Side-chain changes in a minibinder against a dsDNA-mimic protein

The target is a dsDNA-mimic protein from Bacillaceae. Its binding site is a largely helical surface, bordered by loops, where aromatic and small nonpolar side chains lie among charged ones.

Target sequence: MVDELRKVTQFTFHSEIDLLDFTAFPQVLDLSITMFSMDRDANEVFGEESRSDEFAGSFTISEEINYNYLSEEEEDAFWEFYEENEEVEEAEHKAIASWFYSCWLEAGGSSIKLPSYFSFHDHDLCLDLHQNKWISDDDKWFE

The starting binder has 64 residues: GMTRREREEERRQLKYDIELYKAAIQLLEFKKSVTGDGENKDILQDRIDISEAIIRENEERLRQ

Structure prediction before any mutation:
Amino acid sequence: MVDELRKVTQFTFHSEIDLLDFTAFPQVLDLSITMFSMDRDANEVFGEESRSDEFAGSFTISEEINYNYLSEEEEDAFWEFYEENEEVEEAEHKAIASWFYSCWLEAGGSSIKLPSYFSFHDHDLCLDLHQNKWISDDDKWFE
Amino acid sequence: GMTRREREEERRQLKYDIELYKAAIQLLEFKKSVTGDGENKDILQDRIDISEAIIRENEERLRQ
Repeated sequence: MVDELRKVTQFTFHSEIDLLDFTAFPQVLDLSITMFSMDRDANEVFGEESRSDEFAGSFTISEEINYNYLSEEEEDAFWEFYEENEEVEEAEHKAIASWFYSCWLEAGGSSIKLPSYFSFHDHDLCLDLHQNKWISDDDKWFE
Repeated sequence: GMTRREREEERRQLKYDIELYKAAIQLLEFKKSVTGDGENKDILQDRIDISEAIIRENEERLRQ
């Protein structure tokens, strides 16, 4: 993850990009994190004929962990653990967010001038990475 | 400075976060136990190591 975030620090961003939106898609058996280049109208910015020296679109930050090889017994044990530990989803999200922030700092993410946010897909809150502060997702579009 | 109320709230949040990270480590250890050696297991270990470091930081702040 750090290596991918280092690549982001070296991008020259398309001029229409107003902010970076790092979105985590946690699933029980996998996880992905993708960076989206956004404008302030909440549209993704694509380079239709992007110059090779300007970045636009999306960029994969973290590869999915895939557990398709689990036996039926292993899957049942995993689901039983999850059911017995009702706070696990909140705990997993907190750990993922902390892990992401630590890696973003290590990669030099603070050098990125664009407003930058981390969120879980379909959640109402996002982490303002430059302020290290959770805010309403709606608030990132202002200013 | 922080008010007394703000310091008490910070202490409650630190304790709550410690327990959340401990639960996350339990889940990560389980995932690691069913993951073969390689990059995926190393990624899980990195997440465990970061969570443990945060627990230690929060425990240290509670002692202050």

Nothing here was measured experimentally; all structures and binding effects are computational predictions.

At the start, the binder's first helix runs along the target from K94 and A91 to F81 and F78, while its second helix meets target I65, W99 and S102. Each candidate is made from the parent sequence, meaning the best design so far, and is compared with it.

The first candidate carries N40→F, and its complex with the target is predicted to form less readily. In the parent, this second-helix asparagine rests against target I65. With phenylalanine, the binder cannot be placed reliably, so a poor fit for the large ring is only an inference.

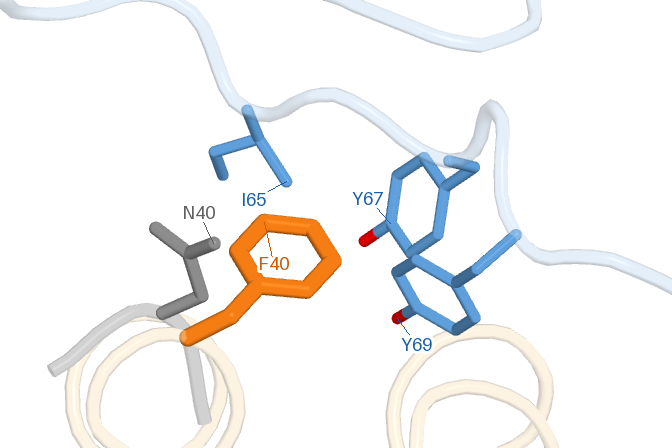
N40→F laid onto the parent's pose, with the old side chain gray, the new one orange, and target I65, Y67 and Y69 blue. These views use one predicted model apiece and draw its polar contacts as dashes; the discussion ignores those that don't recur across predictions.

L20→M/V34→L is a probable improvement in modelled binding. On the first helix, methionine keeps the old leucine's contacts with target E90, A91 and K94. Position 34 retains its backbone hydrogen bond to target Y69 but shifts its packing from L70 to E74 and F78. Nearby, binder F30 replaces Q26 against target F81, and binder K31 gains a hydrogen bond to target Y82. This comparison cannot divide the credit, and both mutations enter the parent sequence.

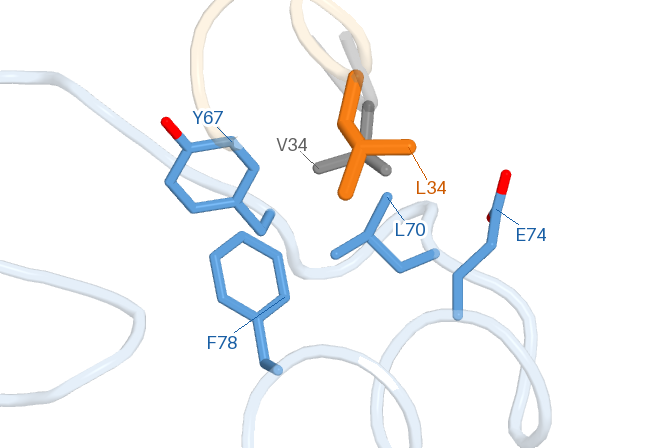
V34→L beside target Y67, L70, E74 and F78.

The predicted affinity with N40→I falls far below the parent's. The asparagine next to target I65 again gives way to a hydrophobic residue, and no dependable binding arrangement emerges. Since both a ring and a branched chain fare poorly, this spot may prefer something small and polar.

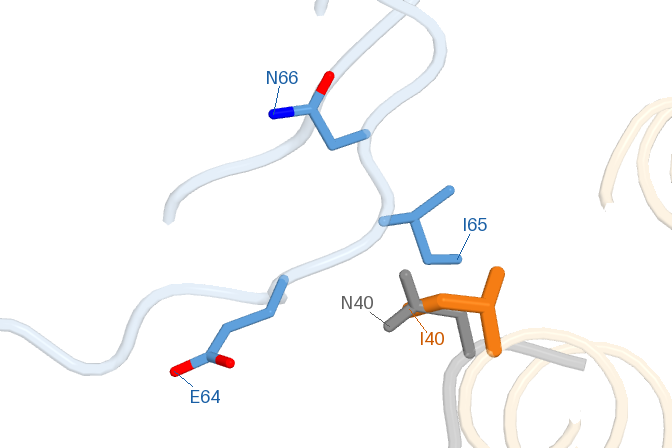
N40→I laid onto the parent's pose, near target E64, I65 and N66.

If the binder undergoes L27→Y/K31→V, the complex is expected to form far less readily. Binder L27 normally nestles among target F81, Y82, V88 and E92. One turn along, binder K31 lies against target F78, hydrogen-bonds to Y82 and the V28 backbone, and forms a salt bridge with E92. Valine cannot supply those polar bonds and tyrosine may be too bulky, but the candidate's placement is uncertain and either could be responsible.

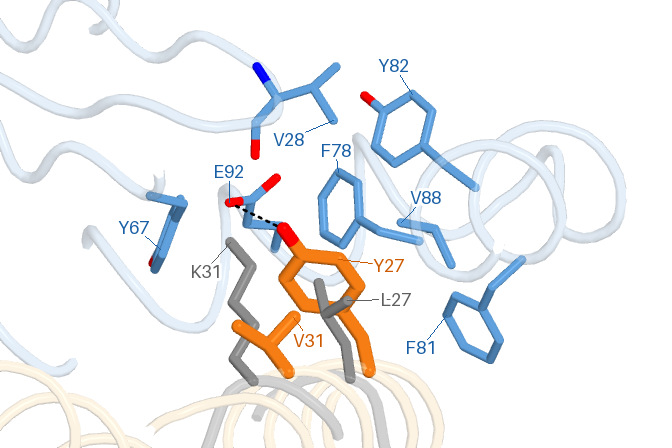
L27→Y/K31→V among target V28, F78, F81, Y82, V88 and E92.

For A24→S, the prediction is a large impairment. Serine touches target A91 just as alanine does, although binder K31 loses its hydrogen bonds to target V28 and Y82. A plausible cost is burying a hydroxyl, which gives up its bonds to water, against a nonpolar methyl group.

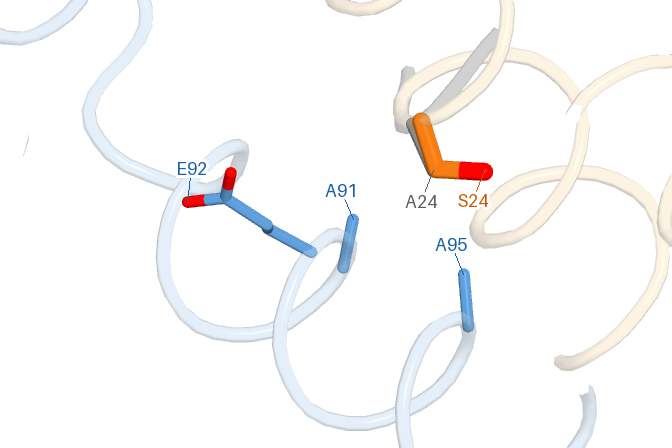
A24→S facing target A91, E92 and A95.

The computed affinity with I54→T trails that of the parent. This second-helix isoleucine only grazes target S98, and threonine makes no lasting contact. So small a change at the interface does not readily explain the result.

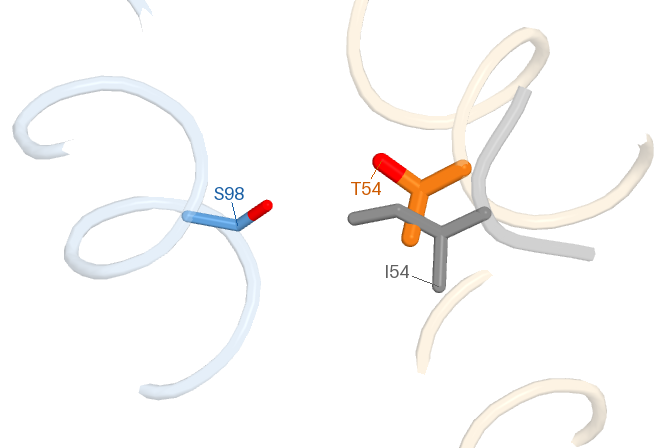
I54→T near target S98.

With M20→N, the complex is predicted to form much less readily. Methionine stretches across target E90, A91 and K94, whereas the asparagine candidate finds no well-defined position. Glutamate and lysine have hydrocarbon stems beneath their charged tips, and a short polar amide probably covers these less well than methionine or leucine.

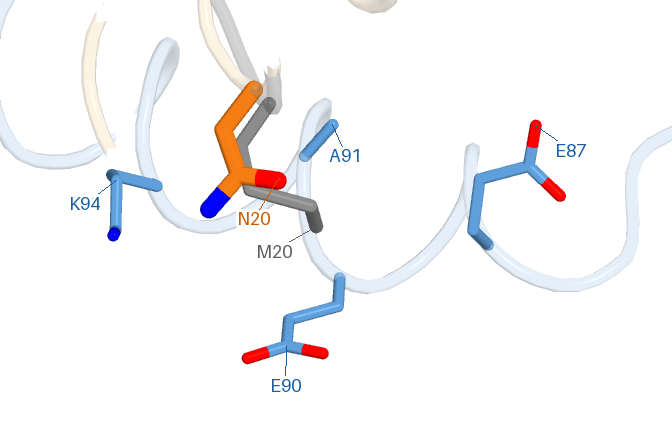
M20→N beside target E87, E90, A91 and K94.

M20→K/T35→W probably impairs modelled binding severely. It puts a positive charge where methionine meets target K94, and replaces a binder loop threonine that hydrogen-bonds to target Y67. Repulsion, the missing hydroxyl or tryptophan's bulk could each matter, and there is no trustworthy structure to help distinguish them.

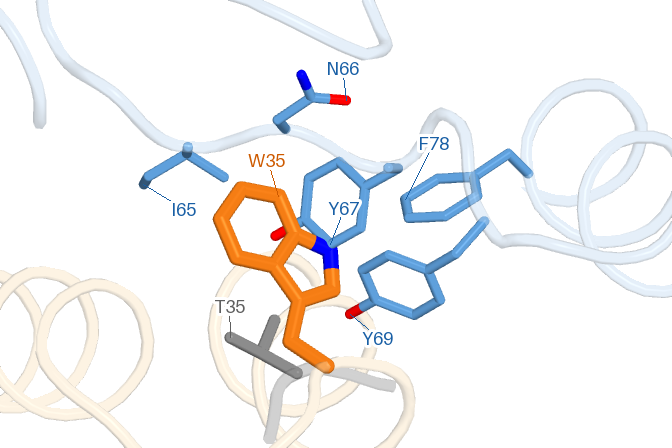
T35→W laid onto the parent's pose, near target I65, N66, Y67, Y69 and F78.

The affinity expected from L34→I is lower than the parent's. Isoleucine keeps target F78 but trades E74 for L70 and loses the backbone hydrogen bond to Y69. Binder K31 also loses its bond to target V28. Like the original valine, isoleucine branches close to the backbone, which suggests that leucine's more distant branch fits better.

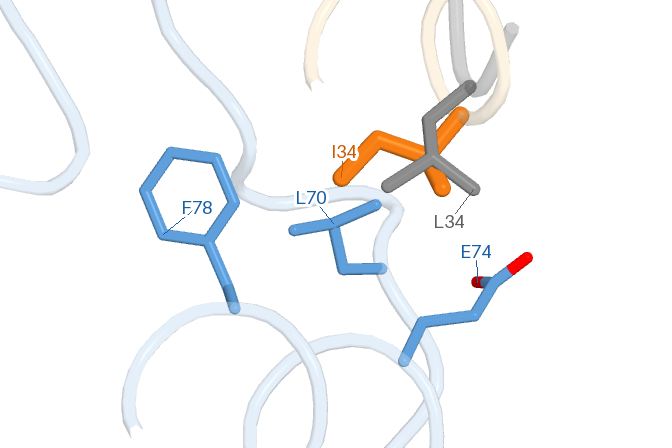
L34→I against target L70, E74 and F78.

If the binder takes L27→N, its complex should form far less readily, according to the prediction. Leucine's contacts with target F81, Y82, V88 and E92 give way to an uncertain arrangement. Asparagine is similar in size but polar, so this pocket appears to need a hydrophobic occupant.

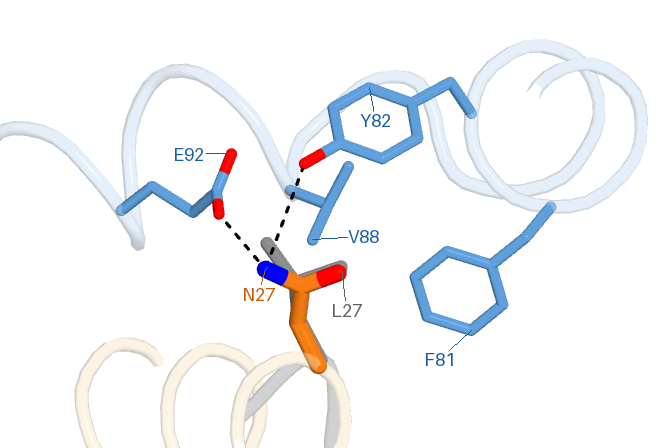
L27→N among target F81, Y82, V88 and E92.

M20→L/F30→I brings a large predicted impairment, with no reliable placement on the target. In the parent, M20 covers target E90, A91 and K94, and binder F30 meets target A77, F78 and F81. Leucine made the same contacts at position 20 in the starting design, so suspicion falls on losing the aromatic ring, although that mutation is not isolated.

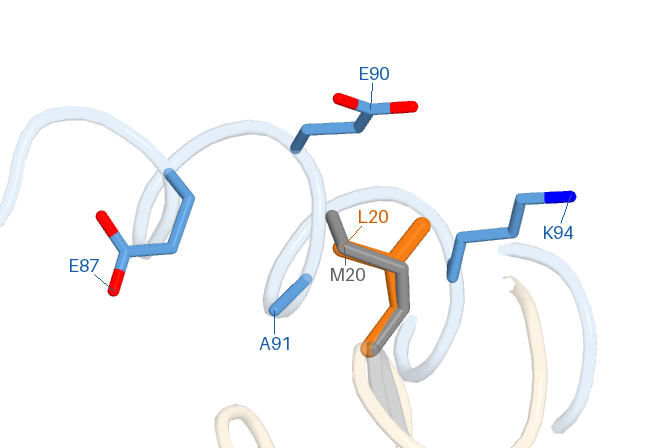
M20→L beside target E87, E90, A91 and K94.

The predicted affinity conferred by A23→L far exceeds the parent's. From the first helix, alanine scarcely reaches target V88 and A91. Leucine settles against both and extends to target N85 and E87. Binder M20 also gains target E87, and binder L34 gains target L70. The larger side chain probably fills spare space and shields nonpolar surface from water. This candidate becomes the parent sequence.

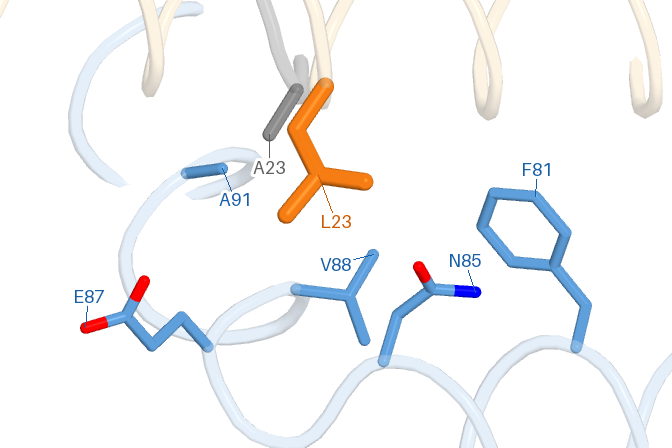
A23→L with target F81, N85, E87, V88 and A91.

After L28→F, the complex is expected to form more readily. This first-helix leucine has no consistent target partner, but phenylalanine reaches target E92 and A95, and binder R47 gains contact with target I96. The longer, flat side chain seems to widen the packed surface, and the mutation is carried forward.

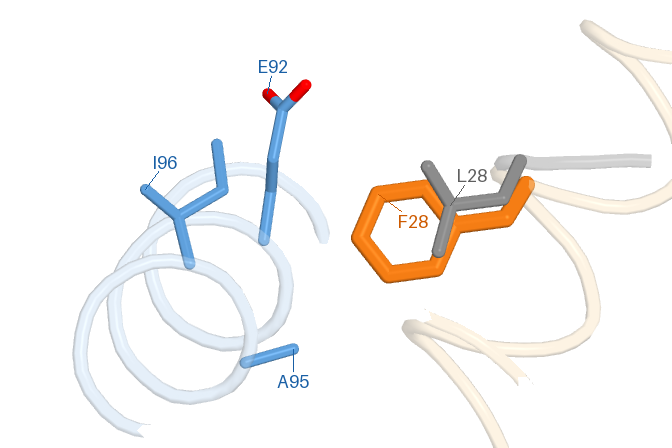
L28→F near target E92, A95 and I96.

For D17→Y, a severe loss of modelled binding is probable. Aspartate both touches target K94 and forms a salt bridge with it, while tyrosine preserves only the packing. The charge pair therefore appears to be what matters at this end of the first helix.

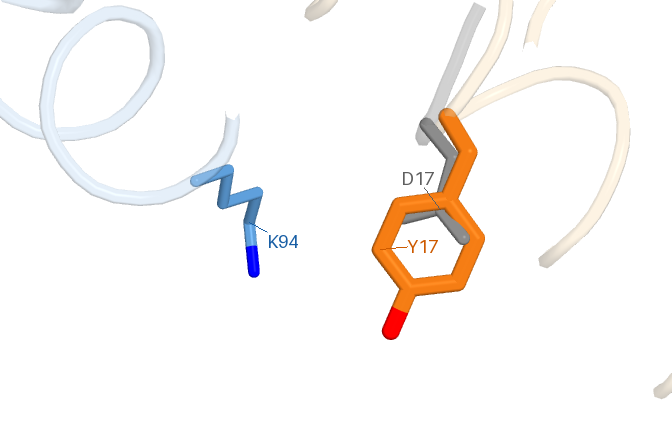
D17→Y opposite target K94.

The computed affinity with M20→L alone roughly equals the parent's. Both residues cover target E90 and A91, with leucine touching K94 instead of E87, and binder Y16 gains packing against target E90. This hints that positions 34 and 30 drove the earlier paired results involving these two residues, though the surrounding sequence has since changed. The parent keeps methionine.

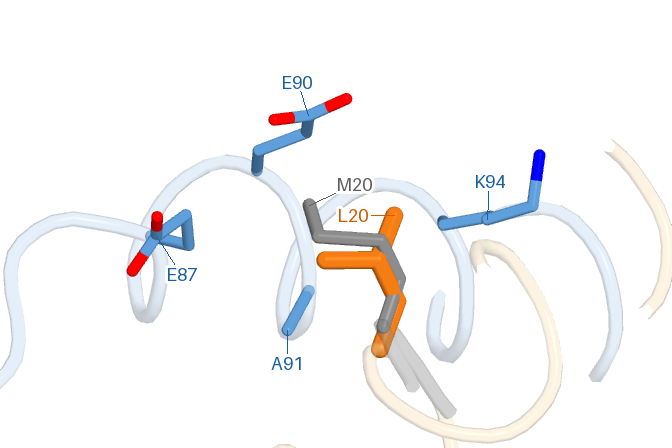
M20→L with target E87, E90, A91 and K94.

If the binder undergoes A24→W/N40→F, its complex is predicted to form far less readily. The parent's small side chains sit against target A91 and I65, respectively, and the candidate has no clear docking position. Phenylalanine was already unfavorable alone, and tryptophan may add crowding where the helices approach closely.

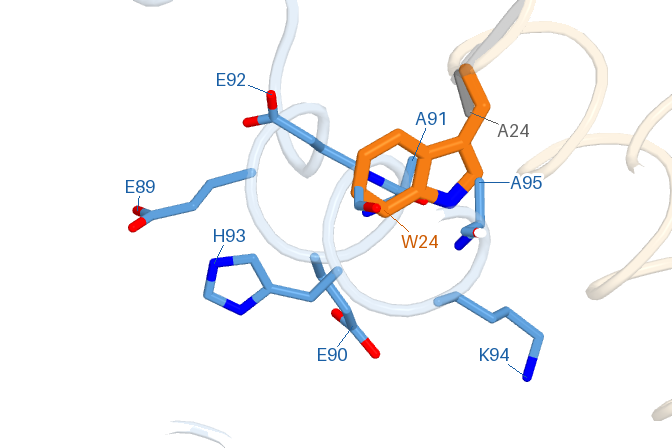
A24→W laid onto the parent's pose, along target E89 through A95.

K31→W/I50→K is a large predicted setback, and the binder sits differently. Tryptophan contacts target I65, E92, A95, I96 and W99 and hydrogen-bonds to E92, but lysine's salt bridge and its bonds to target Y82 and the L29 backbone disappear. At binder position 50, lysine makes none of isoleucine's contacts with target S98, W99 and S102. Either mutation may be at fault, and new contacts evidently need not repay lost ones.

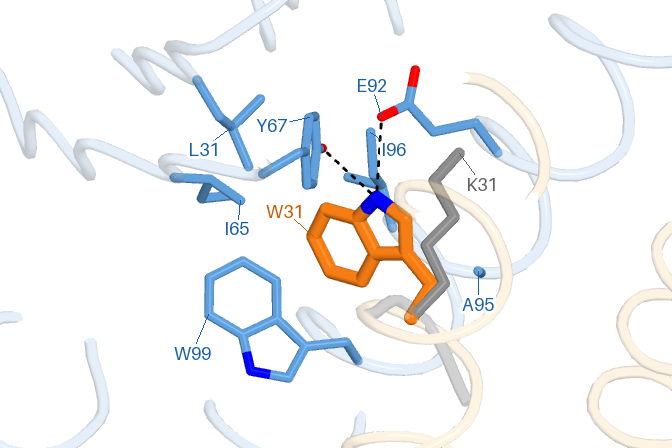
K31→W with the parent laid onto the new pose, near target I65, E92, A95, I96 and W99.

The best design overall carries L20→M/A23→L/L28→F/V34→L: GMTRREREEERRQLKYDIEMYKLAIQLFEFKKSLTGDGENKDILQDRIDISEAIIRENEERLRQ

Its interface is modelled with confidence, and it is predicted to bind far better than the starting design.

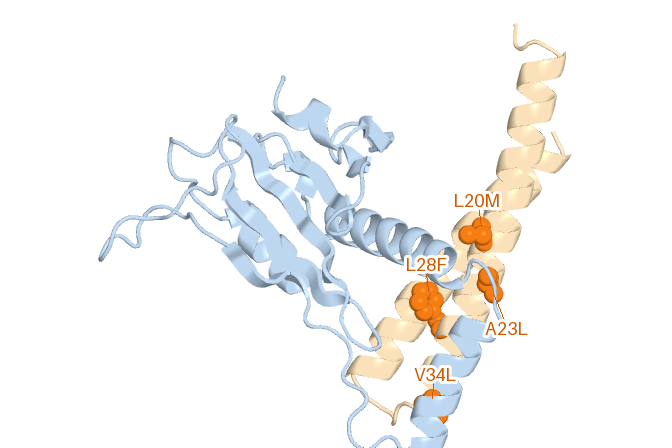
The final complex, with the target pale blue, the binder pale orange, and side chains that differ from the start as orange spheres.

Against this target, the predictions favor a first helix with a broad hydrophobic face. On the binder, that means leucines at 23 and 27 around target V88, phenylalanine at 28 against target A95, and leucine at 34 and probably phenylalanine at 30 beside target F78. Binder position 20 accepts methionine or leucine, while 24 does best as alanine. Charged partners complete this face, with binder D17 pairing with target K94 and binder K31, changed only alongside other mutations, pairing with target E92.

On the second helix, the predictions favor keeping binder N40, I54 and, less certainly, I50 against target W99. They disfavor polar residues at binder positions 20, 24 and 27, large hydrophobic ones at 40, branching near the backbone at 34, and giving up a salt bridge for aromatic bulk.